User: The target is an archaeal cytotoxic translational repressor of a toxin-antitoxin stability system.

Target sequence: MKMLPAKVISVDELDKDFRVLRRIGLENDFETFKQAVSVEPTRLSGIVRLQGIGEEFYPVYKARKFRCKALNRGGNSGIRVIYTYNPSINEVLIIEIYYKEDKENNDMQRAKKYAIKKN

Starting nanobody, numbered sequentially along its chain: QVKLEESGGGLVQAGGSLRLSCAASERTFSTYIRAWFRQAPGAEREFVAVILWLIGVTYYADSVKGRFTISRDNAKVTVYLQMNNLKREDTAVYFCAVGRKFEEFYRPESYDYWGQGTQVTVSS

Structure prediction before any mutation:
Amino acid sequence: MKMLPAKVISVDELDKDFRVLRRIGLENDFETFKQAVSVEPTRLSGIVRLQGIGEEFYPVYKARKFRCKALNRGGNSGIRVIYTYNPSINEVLIIEIYYKEDKENNDMQRAKKYAIKKN
Amino acid sequence: QVKLEESGGGLVQAGGSLRLSCAASERTFSTYIRAWFRQAPGAEREFVAVILWLIGVTYYADSVKGRFTISRDNAKVTVYLQMNNLKREDTAVYFCAVGRKFEEFYRPESYDYWGQGTQVTVSS
């Protein structure tokens, strides 16, 4: 049986991330990402697990293949999305979005702050 | 102002087929979900099928699965409902709807805009 799409929510800090990225105009592309991750939270193409989160937490993922029309580079746009998935409630939590040209890596402190303990 | 125009309804014998169309007046629907609902006389509006417009993934009510197919034409901003092996129970007014709450696509409350509806009547 095909599962229902996961609910997609965001941490408060994501508003700041979008303000930083405002010049790129990725709002519609983010809607596409949200639909994709909601259907395939753990099998989305181009994701990797972040290291250092801890085995007591559900995995935190970095999605590296984000299509951004304004950057016109297909899936290799340089936009990164950090998220985690809580399978017990079928919910995706978006933690961070950033452009790798603006910074080298994700905010690991934020990733650890929002990681979700397994039950 | 967004307008949805359904077409393709009519009278058909049981076991027959119909294809419904729903055209949108604006491209903003290309970022949302689009669904078909139906309402028989005296009944509540019920979910039939949805397409997650941006990624092409579809879901169906159990009562129509295997018989109905929802599809899209991005160039025309049009969604279709191919209805095969129609039954008397499929008789209803069919509504096209557009919304943003793709997680709760089966709920009418998730949809912001609705078409006027098209009548489908299945005779024995």

All structures and binding effects here are computed predictions, not experimental measurements.

In the binder, Leu54 touches the target's Glu31, Thr32 and Gln35, and Glu103 touches its Lys7. Does L54N with E103D help or hurt?

Expert: Neither, by prediction, so the starting nanobody remains the working design. Asn54 loses the target's Glu31 but adds a hydrogen bond to its Thr32 and keeps a backbone hydrogen bond to Gln35. Asp103 still offers a negative charge to the target's Lys7. The small changes may balance out.

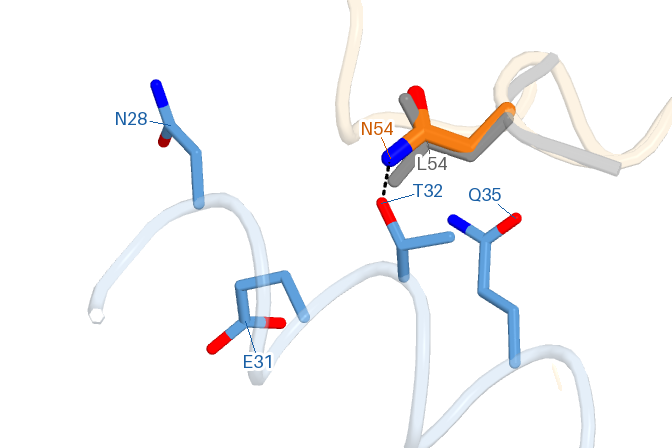
L54N, with the old side chain gray, the new one orange, and target residues Asn28, Glu31, Thr32 and Gln35 blue. In every panel, a dashed line is a polar contact in that particular model; some don't hold up in repeat predictions, and the text doesn't count them.

User: The binder's Thr31 rests against the target's Asn28. Is binding gained or reduced with T31S?

Expert: Neither; predicted binding is about the same, and Thr31 stays. The smaller serine makes no lasting contact with the target, which suggests that touching Asn28 contributes little.

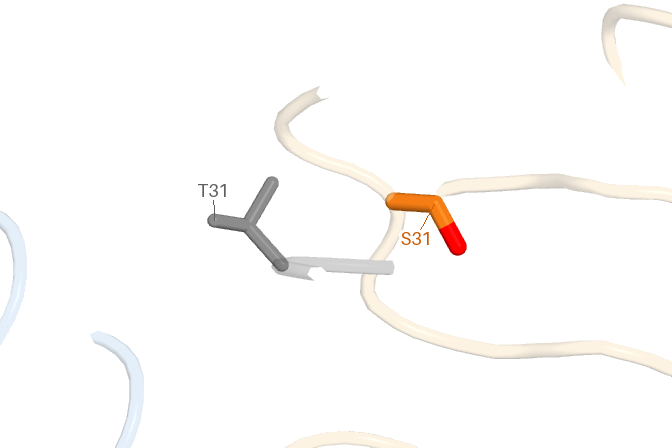
T31S, with the old binder overlaid on the new pose and no target residue near enough to draw.

User: The binder's Thr31 meets target Asn28, Trp53 grazes target Gln35, Ile55 touches target Gln35 and Ala36, and Phe102 lies against target Val8, Lys34, Gln35 and Ser38. How would you describe the impact of T31Y, W53T, I55H and F102H together?

Expert: Strongly negative, by prediction, and the variant is dropped. It has no reliable bound arrangement. Polar histidines may be poor substitutes for the hydrophobic Ile55 and Phe102, but no single swap can be blamed.

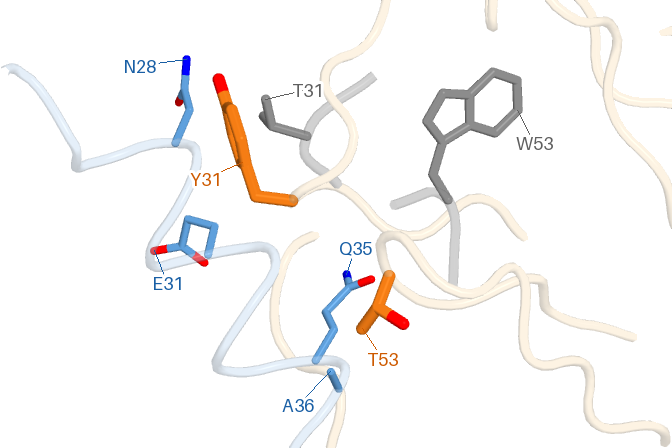
T31Y and W53T overlaid on the earlier pose, with target Asn28, Glu31, Gln35 and Ala36.

User: The binder's Tyr59 contacts target Lys2 and Pro5, while its Phe105 contacts target Leu4 and Pro5. Does Y59L with F105M reduce binding?

Expert: Yes, it sharply reduces predicted binding, so neither swap is kept. The variant cannot be placed on the target with confidence. Both swaps remove aromatic rings, whose flat faces often fit well against proline, and either loss could matter.

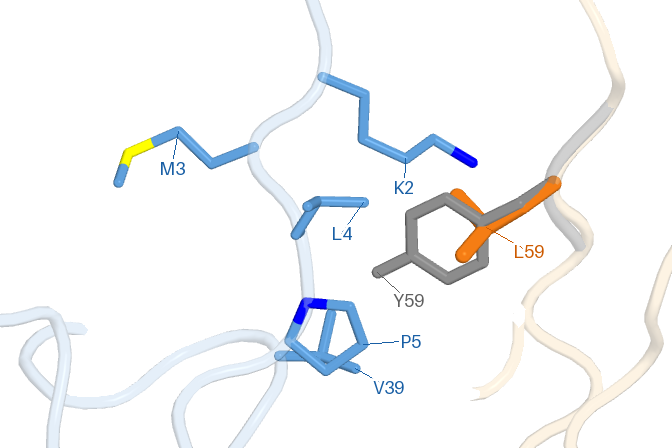
Y59L overlaid on the earlier pose, with target Lys2, Met3, Leu4, Pro5 and Val39.

User: With the binder's Tyr59 against target Lys2 and Pro5, and its Glu103 against target Lys7, does Y59W with E103D help or hurt?

Expert: It helps predicted binding, and this variant becomes the working design. Trp59, in CDR2, keeps the tyrosine's contacts, reaches target Val39 and hydrogen-bonds to the backbone of target Met3. Asp103 stays on target Lys7. The larger ring's reach is a plausible explanation, though the gain belongs to the pair.

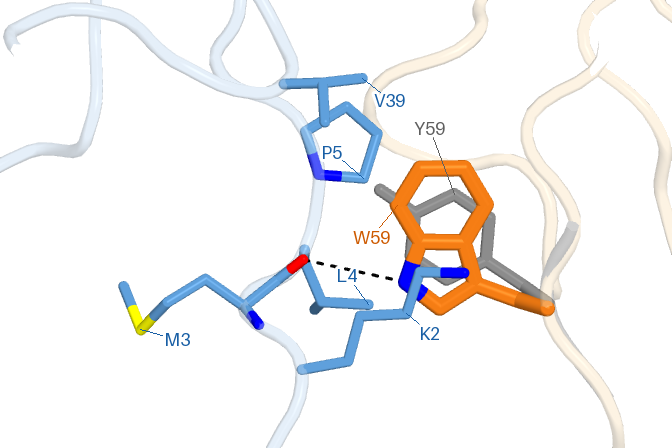
Y59W beside target Lys2, Met3, Leu4, Pro5 and Val39.

User: In CDR2, Leu52 touches target Gln35, and Thr58 makes a backbone hydrogen bond to target Lys2. Is binding gained or reduced with L52F and T58I?

Expert: Reduced, the predictions say, so the working design stands. Phe52 adds target Pro5 and Val39, Ile58 keeps the backbone bond, and the binder's Arg100 gains a salt bridge to target Glu31. These added contacts do not explain the decline.

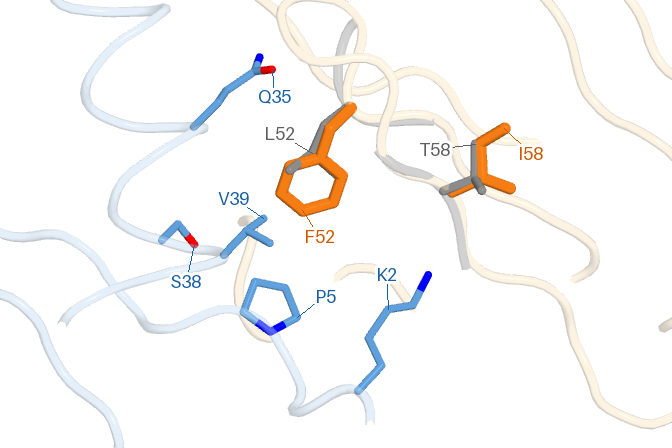
L52F and T58I beside target Lys2, Pro5, Gln35, Ser38 and Val39.

User: In CDR3, Asp103 meets target Lys7, and Phe105 covers target Leu4 and Pro5. How would you describe the impact of D103L with F105Y?

Expert: Very negative, most likely: predicted binding falls steeply, and both swaps are discarded. No dependable pose emerges. Leucine removes a charge near lysine, while tyrosine brings a hydroxyl to a nonpolar patch. That hydroxyl may be costly to bury, but the effects cannot be separated.

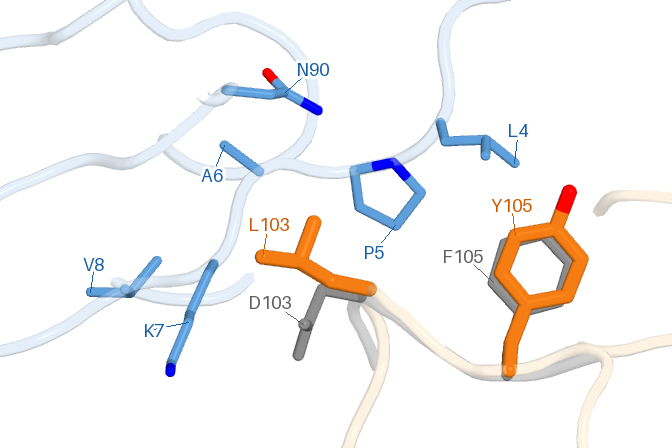
D103L and F105Y overlaid on the earlier pose, with target Leu4, Pro5, Ala6, Lys7, Val8 and Asn90.

User: The binder's Leu52 touches target Gln35, and its Val57 touches target Val39. Does L52F with V57K reduce binding?

Expert: Yes, it is predicted to, and the variant is set aside. Phe52 again adds target Pro5 and Val39. The binder's Lys57 and Ile55 also touch Val39, while its Phe102 loses target Val8. That loss, or a charge beside hydrophobic Val39, could contribute.

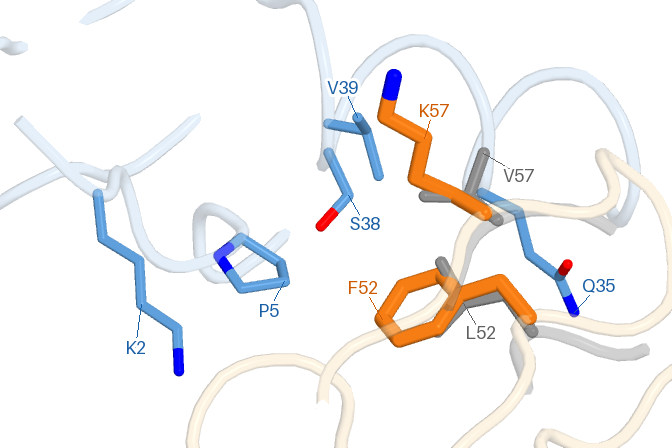
L52F and V57K beside target Lys2, Pro5, Gln35, Ser38 and Val39.

User: The binder's Leu52, Leu54 and Ile55 all contact Gln35 on the target's helix, and its Phe105 covers target Leu4 and Pro5. Do L52I, L54R, I55M and F105P help or hurt?

Expert: They hurt predicted binding badly, and none is carried forward. The variant's placement is too uncertain to read contacts from. Proline removes an aromatic ring and constrains CDR3, while arginine adds bulk and charge to CDR2, so several causes are possible.

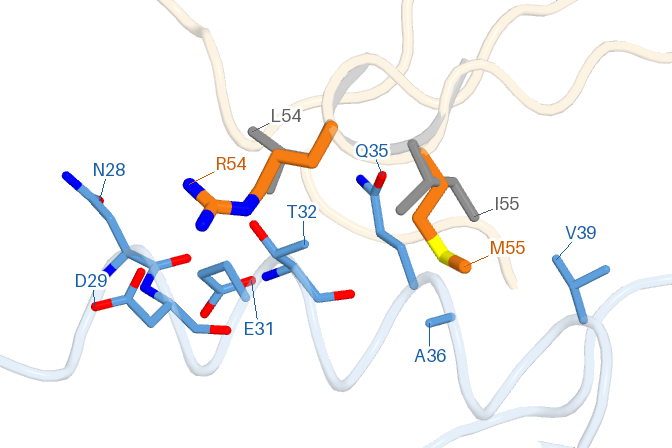
L54R and I55M overlaid on the earlier pose, with target Asn28, Asp29, Glu31, Thr32, Gln35, Ala36 and Val39.

User: The binder's Leu52 meets target Gln35, Phe102 meets target Val8, Lys34, Gln35 and Ser38, Phe105 meets target Leu4 and Pro5, and Tyr106 just brushes that Leu4. Is binding gained or reduced with L52F, F102Y, F105Y and Y106E?

Expert: Greatly reduced, by prediction, leaving the working design unchanged. No convincing bound pose appears. The new hydroxyls and charge may make CDR3 too polar for this surface, though no swap is isolated.

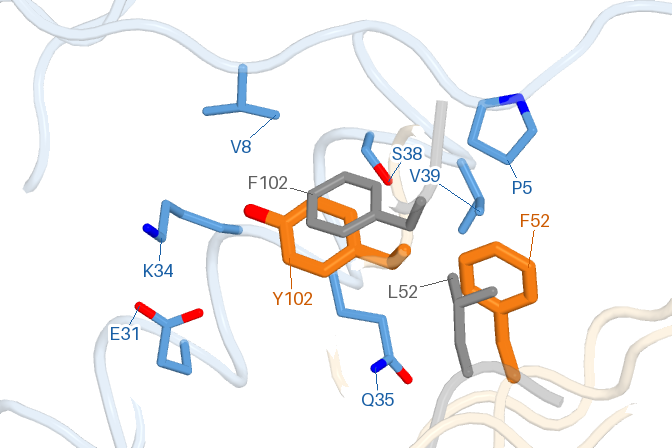
F102Y and L52F with target Pro5, Val8, Glu31, Lys34, Gln35, Ser38 and Val39.

User: The binder's Thr58 has a backbone hydrogen bond to target Lys2. How would you describe the impact of T58I alone?

Expert: Negligible, as modelled, so Thr58 stays. Isoleucine keeps the bond, as expected when the side chain takes no part in it. This points to L52F, alone or in combination, as the source of the earlier decline with L52F and T58I.

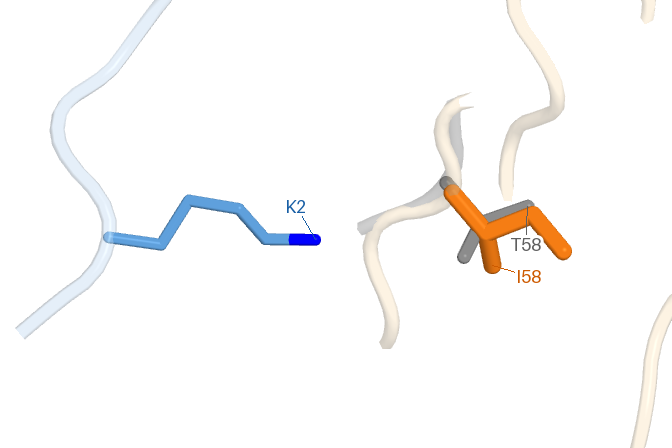
T58I beside target Lys2.

User: In CDR1, Ile33 only skims target Gln35. Does I33F reduce binding?

Expert: Yes, predicted binding drops a great deal, and Ile33 is retained. Phe33 finds no stable target contact, and the binder's Ile55 loses target Ala36. The bulky ring may disturb neighbouring CDR2, so even a residue at the edge of the interface can matter.

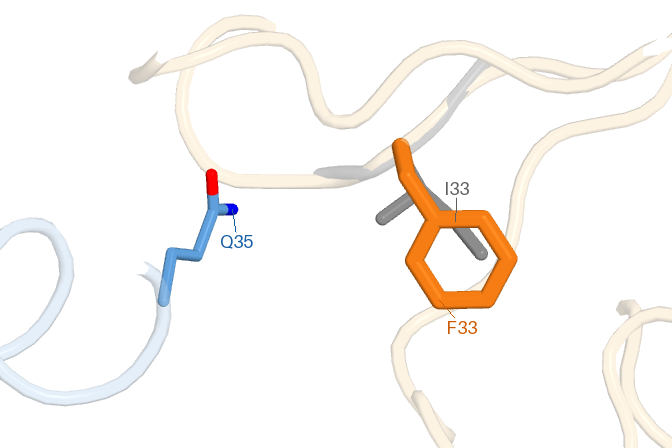
I33F beside target Gln35.

User: The binder's Phe29 has no persistent target contact, Leu52 touches target Gln35, Thr58 bonds to target Lys2, and Asp103 touches target Lys7. Do F29S, L52F, T58I and D103W help or hurt?

Expert: They help predicted binding, and all four enter the working design. Ser29 stays off the target, Phe52 touches target Pro5, Gln35 and Val39, Ile58 keeps its backbone bond, and Trp103 lies against target Lys7. The binder's Leu54 loses its backbone bond to Gln35.

Since L52F with T58I fares worse on its own, F29S, D103W or both appear to make the difference. Tryptophan may suit lysine's long hydrocarbon stem and positive tip, but its share is unresolved.

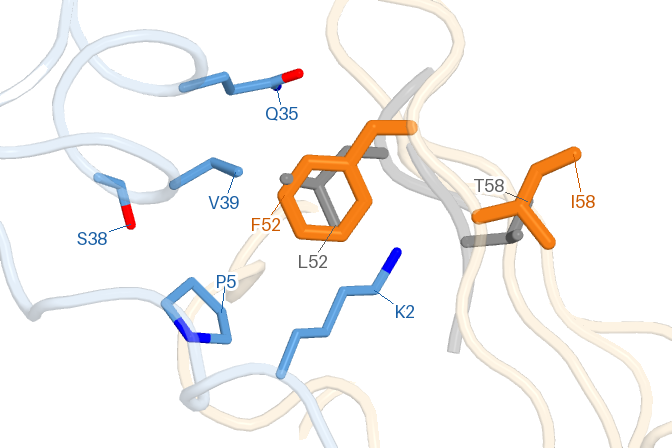
L52F and T58I beside target Lys2, Pro5, Gln35, Ser38 and Val39.

User: The binder's Leu54 touches target Glu31, Thr32 and Gln35. Is binding gained or reduced with L54A?

Expert: Gained, by prediction, so Ala54 joins the working design. It touches only target Thr32. Leucine may fit awkwardly against this polar stretch of helix, and a small side chain may let CDR2 settle better. The contacts alone do not account for the gain.

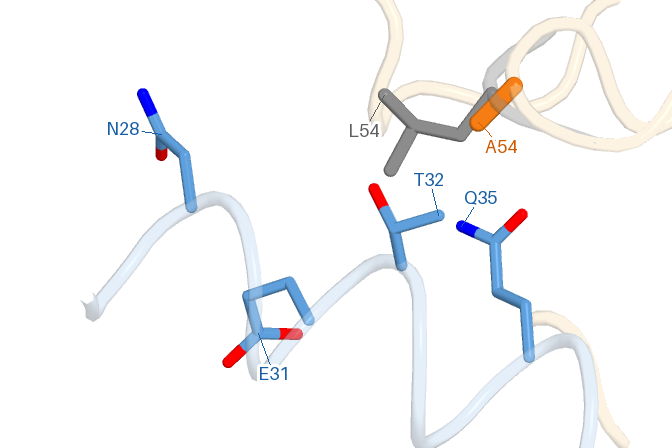
L54A beside target Asn28, Glu31, Thr32 and Gln35.

User: The binder's Thr31 now touches target Glu31 and makes a backbone hydrogen bond to target Gln35, which binder Ile33 grazes. Its Ile58 bonds to target Lys2, and its Arg100 has no regular partner. How would you describe the impact of T31I, I33F, I58P and R100K?

Expert: Severely negative, in the predictions, so the working design holds. The variant lacks a trustworthy pose. I33F is already damaging alone in an earlier design, and proline, which cannot donate a backbone hydrogen bond, could upset the link to target Lys2.

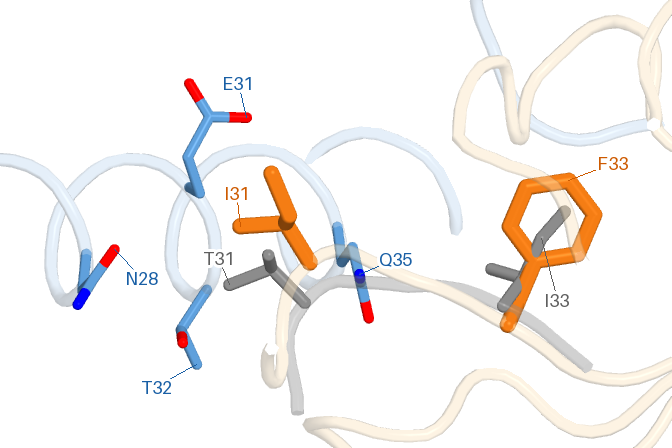
T31I and I33F with target Asn28, Glu31, Thr32 and Gln35.

User: The binder's Phe52 and Trp59 share target Pro5 and Val39, Ala54 touches target Thr32, and Phe102 spans target Val8, Lys34, Gln35 and Ser38. Do F52V, A54H, W59D and F102Y reduce binding?

Expert: Yes, modelled binding is far weaker, and the variant is rejected. Where it would sit is unclear. Stripping aromatic rings from the hydrophobic patch and adding a charge there is one plausible cause, though the other swaps may contribute.

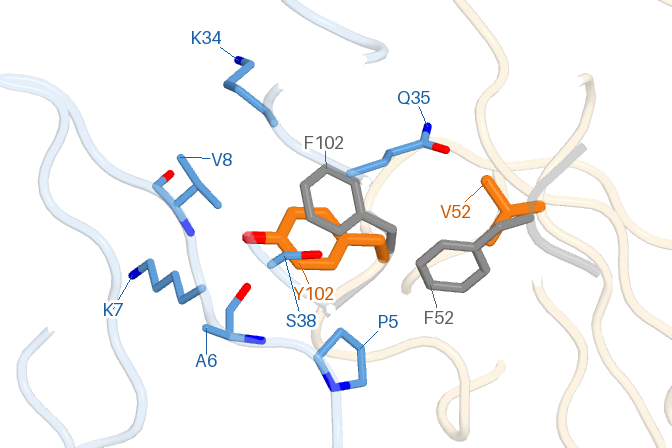
F102Y and F52V overlaid on the earlier pose, with target Pro5, Ala6, Lys7, Val8, Lys34, Gln35 and Ser38.

User: Which design is best overall, and what does this target want from a binder?

Expert: The best carries F29S, L52F, L54A, T58I, Y59W and E103W, and is predicted to bind far better than the start, with a confidently modelled interface.

Final sequence: QVKLEESGGGLVQAGGSLRLSCAASERTSSTYIRAWFRQAPGAEREFVAVIFWAIGVIWYADSVKGRFTISRDNAKVTVYLQMNNLKREDTAVYFCAVGRKFWEFYRPESYDYWGQGTQVTVSS

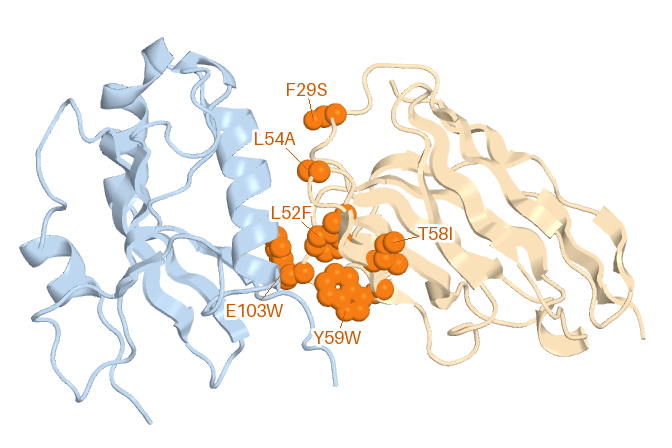
The final complex, with the target pale blue, the binder pale orange, and side chains that differ from the start as orange spheres.

The predictions favor an aromatic, largely hydrophobic face over the target's N-terminal segment and nearby helix. The binder's Trp59 covers target Lys2, Pro5 and Val39, Phe105 covers target Leu4 and Pro5, and Phe102 bridges target Val8 and the helix. Trp103 on target Lys7 and Phe52 on target Pro5, Gln35 and Val39 are supported only as part of a combination.

Along the helix, they favor a small alanine at binder position 54, with hydrophobic Ile55 and Val57 retained against target Ala36 and Val39, respectively. Binder positions 31 and 58 supply backbone hydrogen bonds, and 58 accepts either threonine or isoleucine.

They disfavor a bulky phenylalanine at binder position 33. Variants that remove the ring at 59 or replace Phe102 or Phe105 also fare much worse, although always alongside other swaps, so the cautious choice is to keep those aromatics.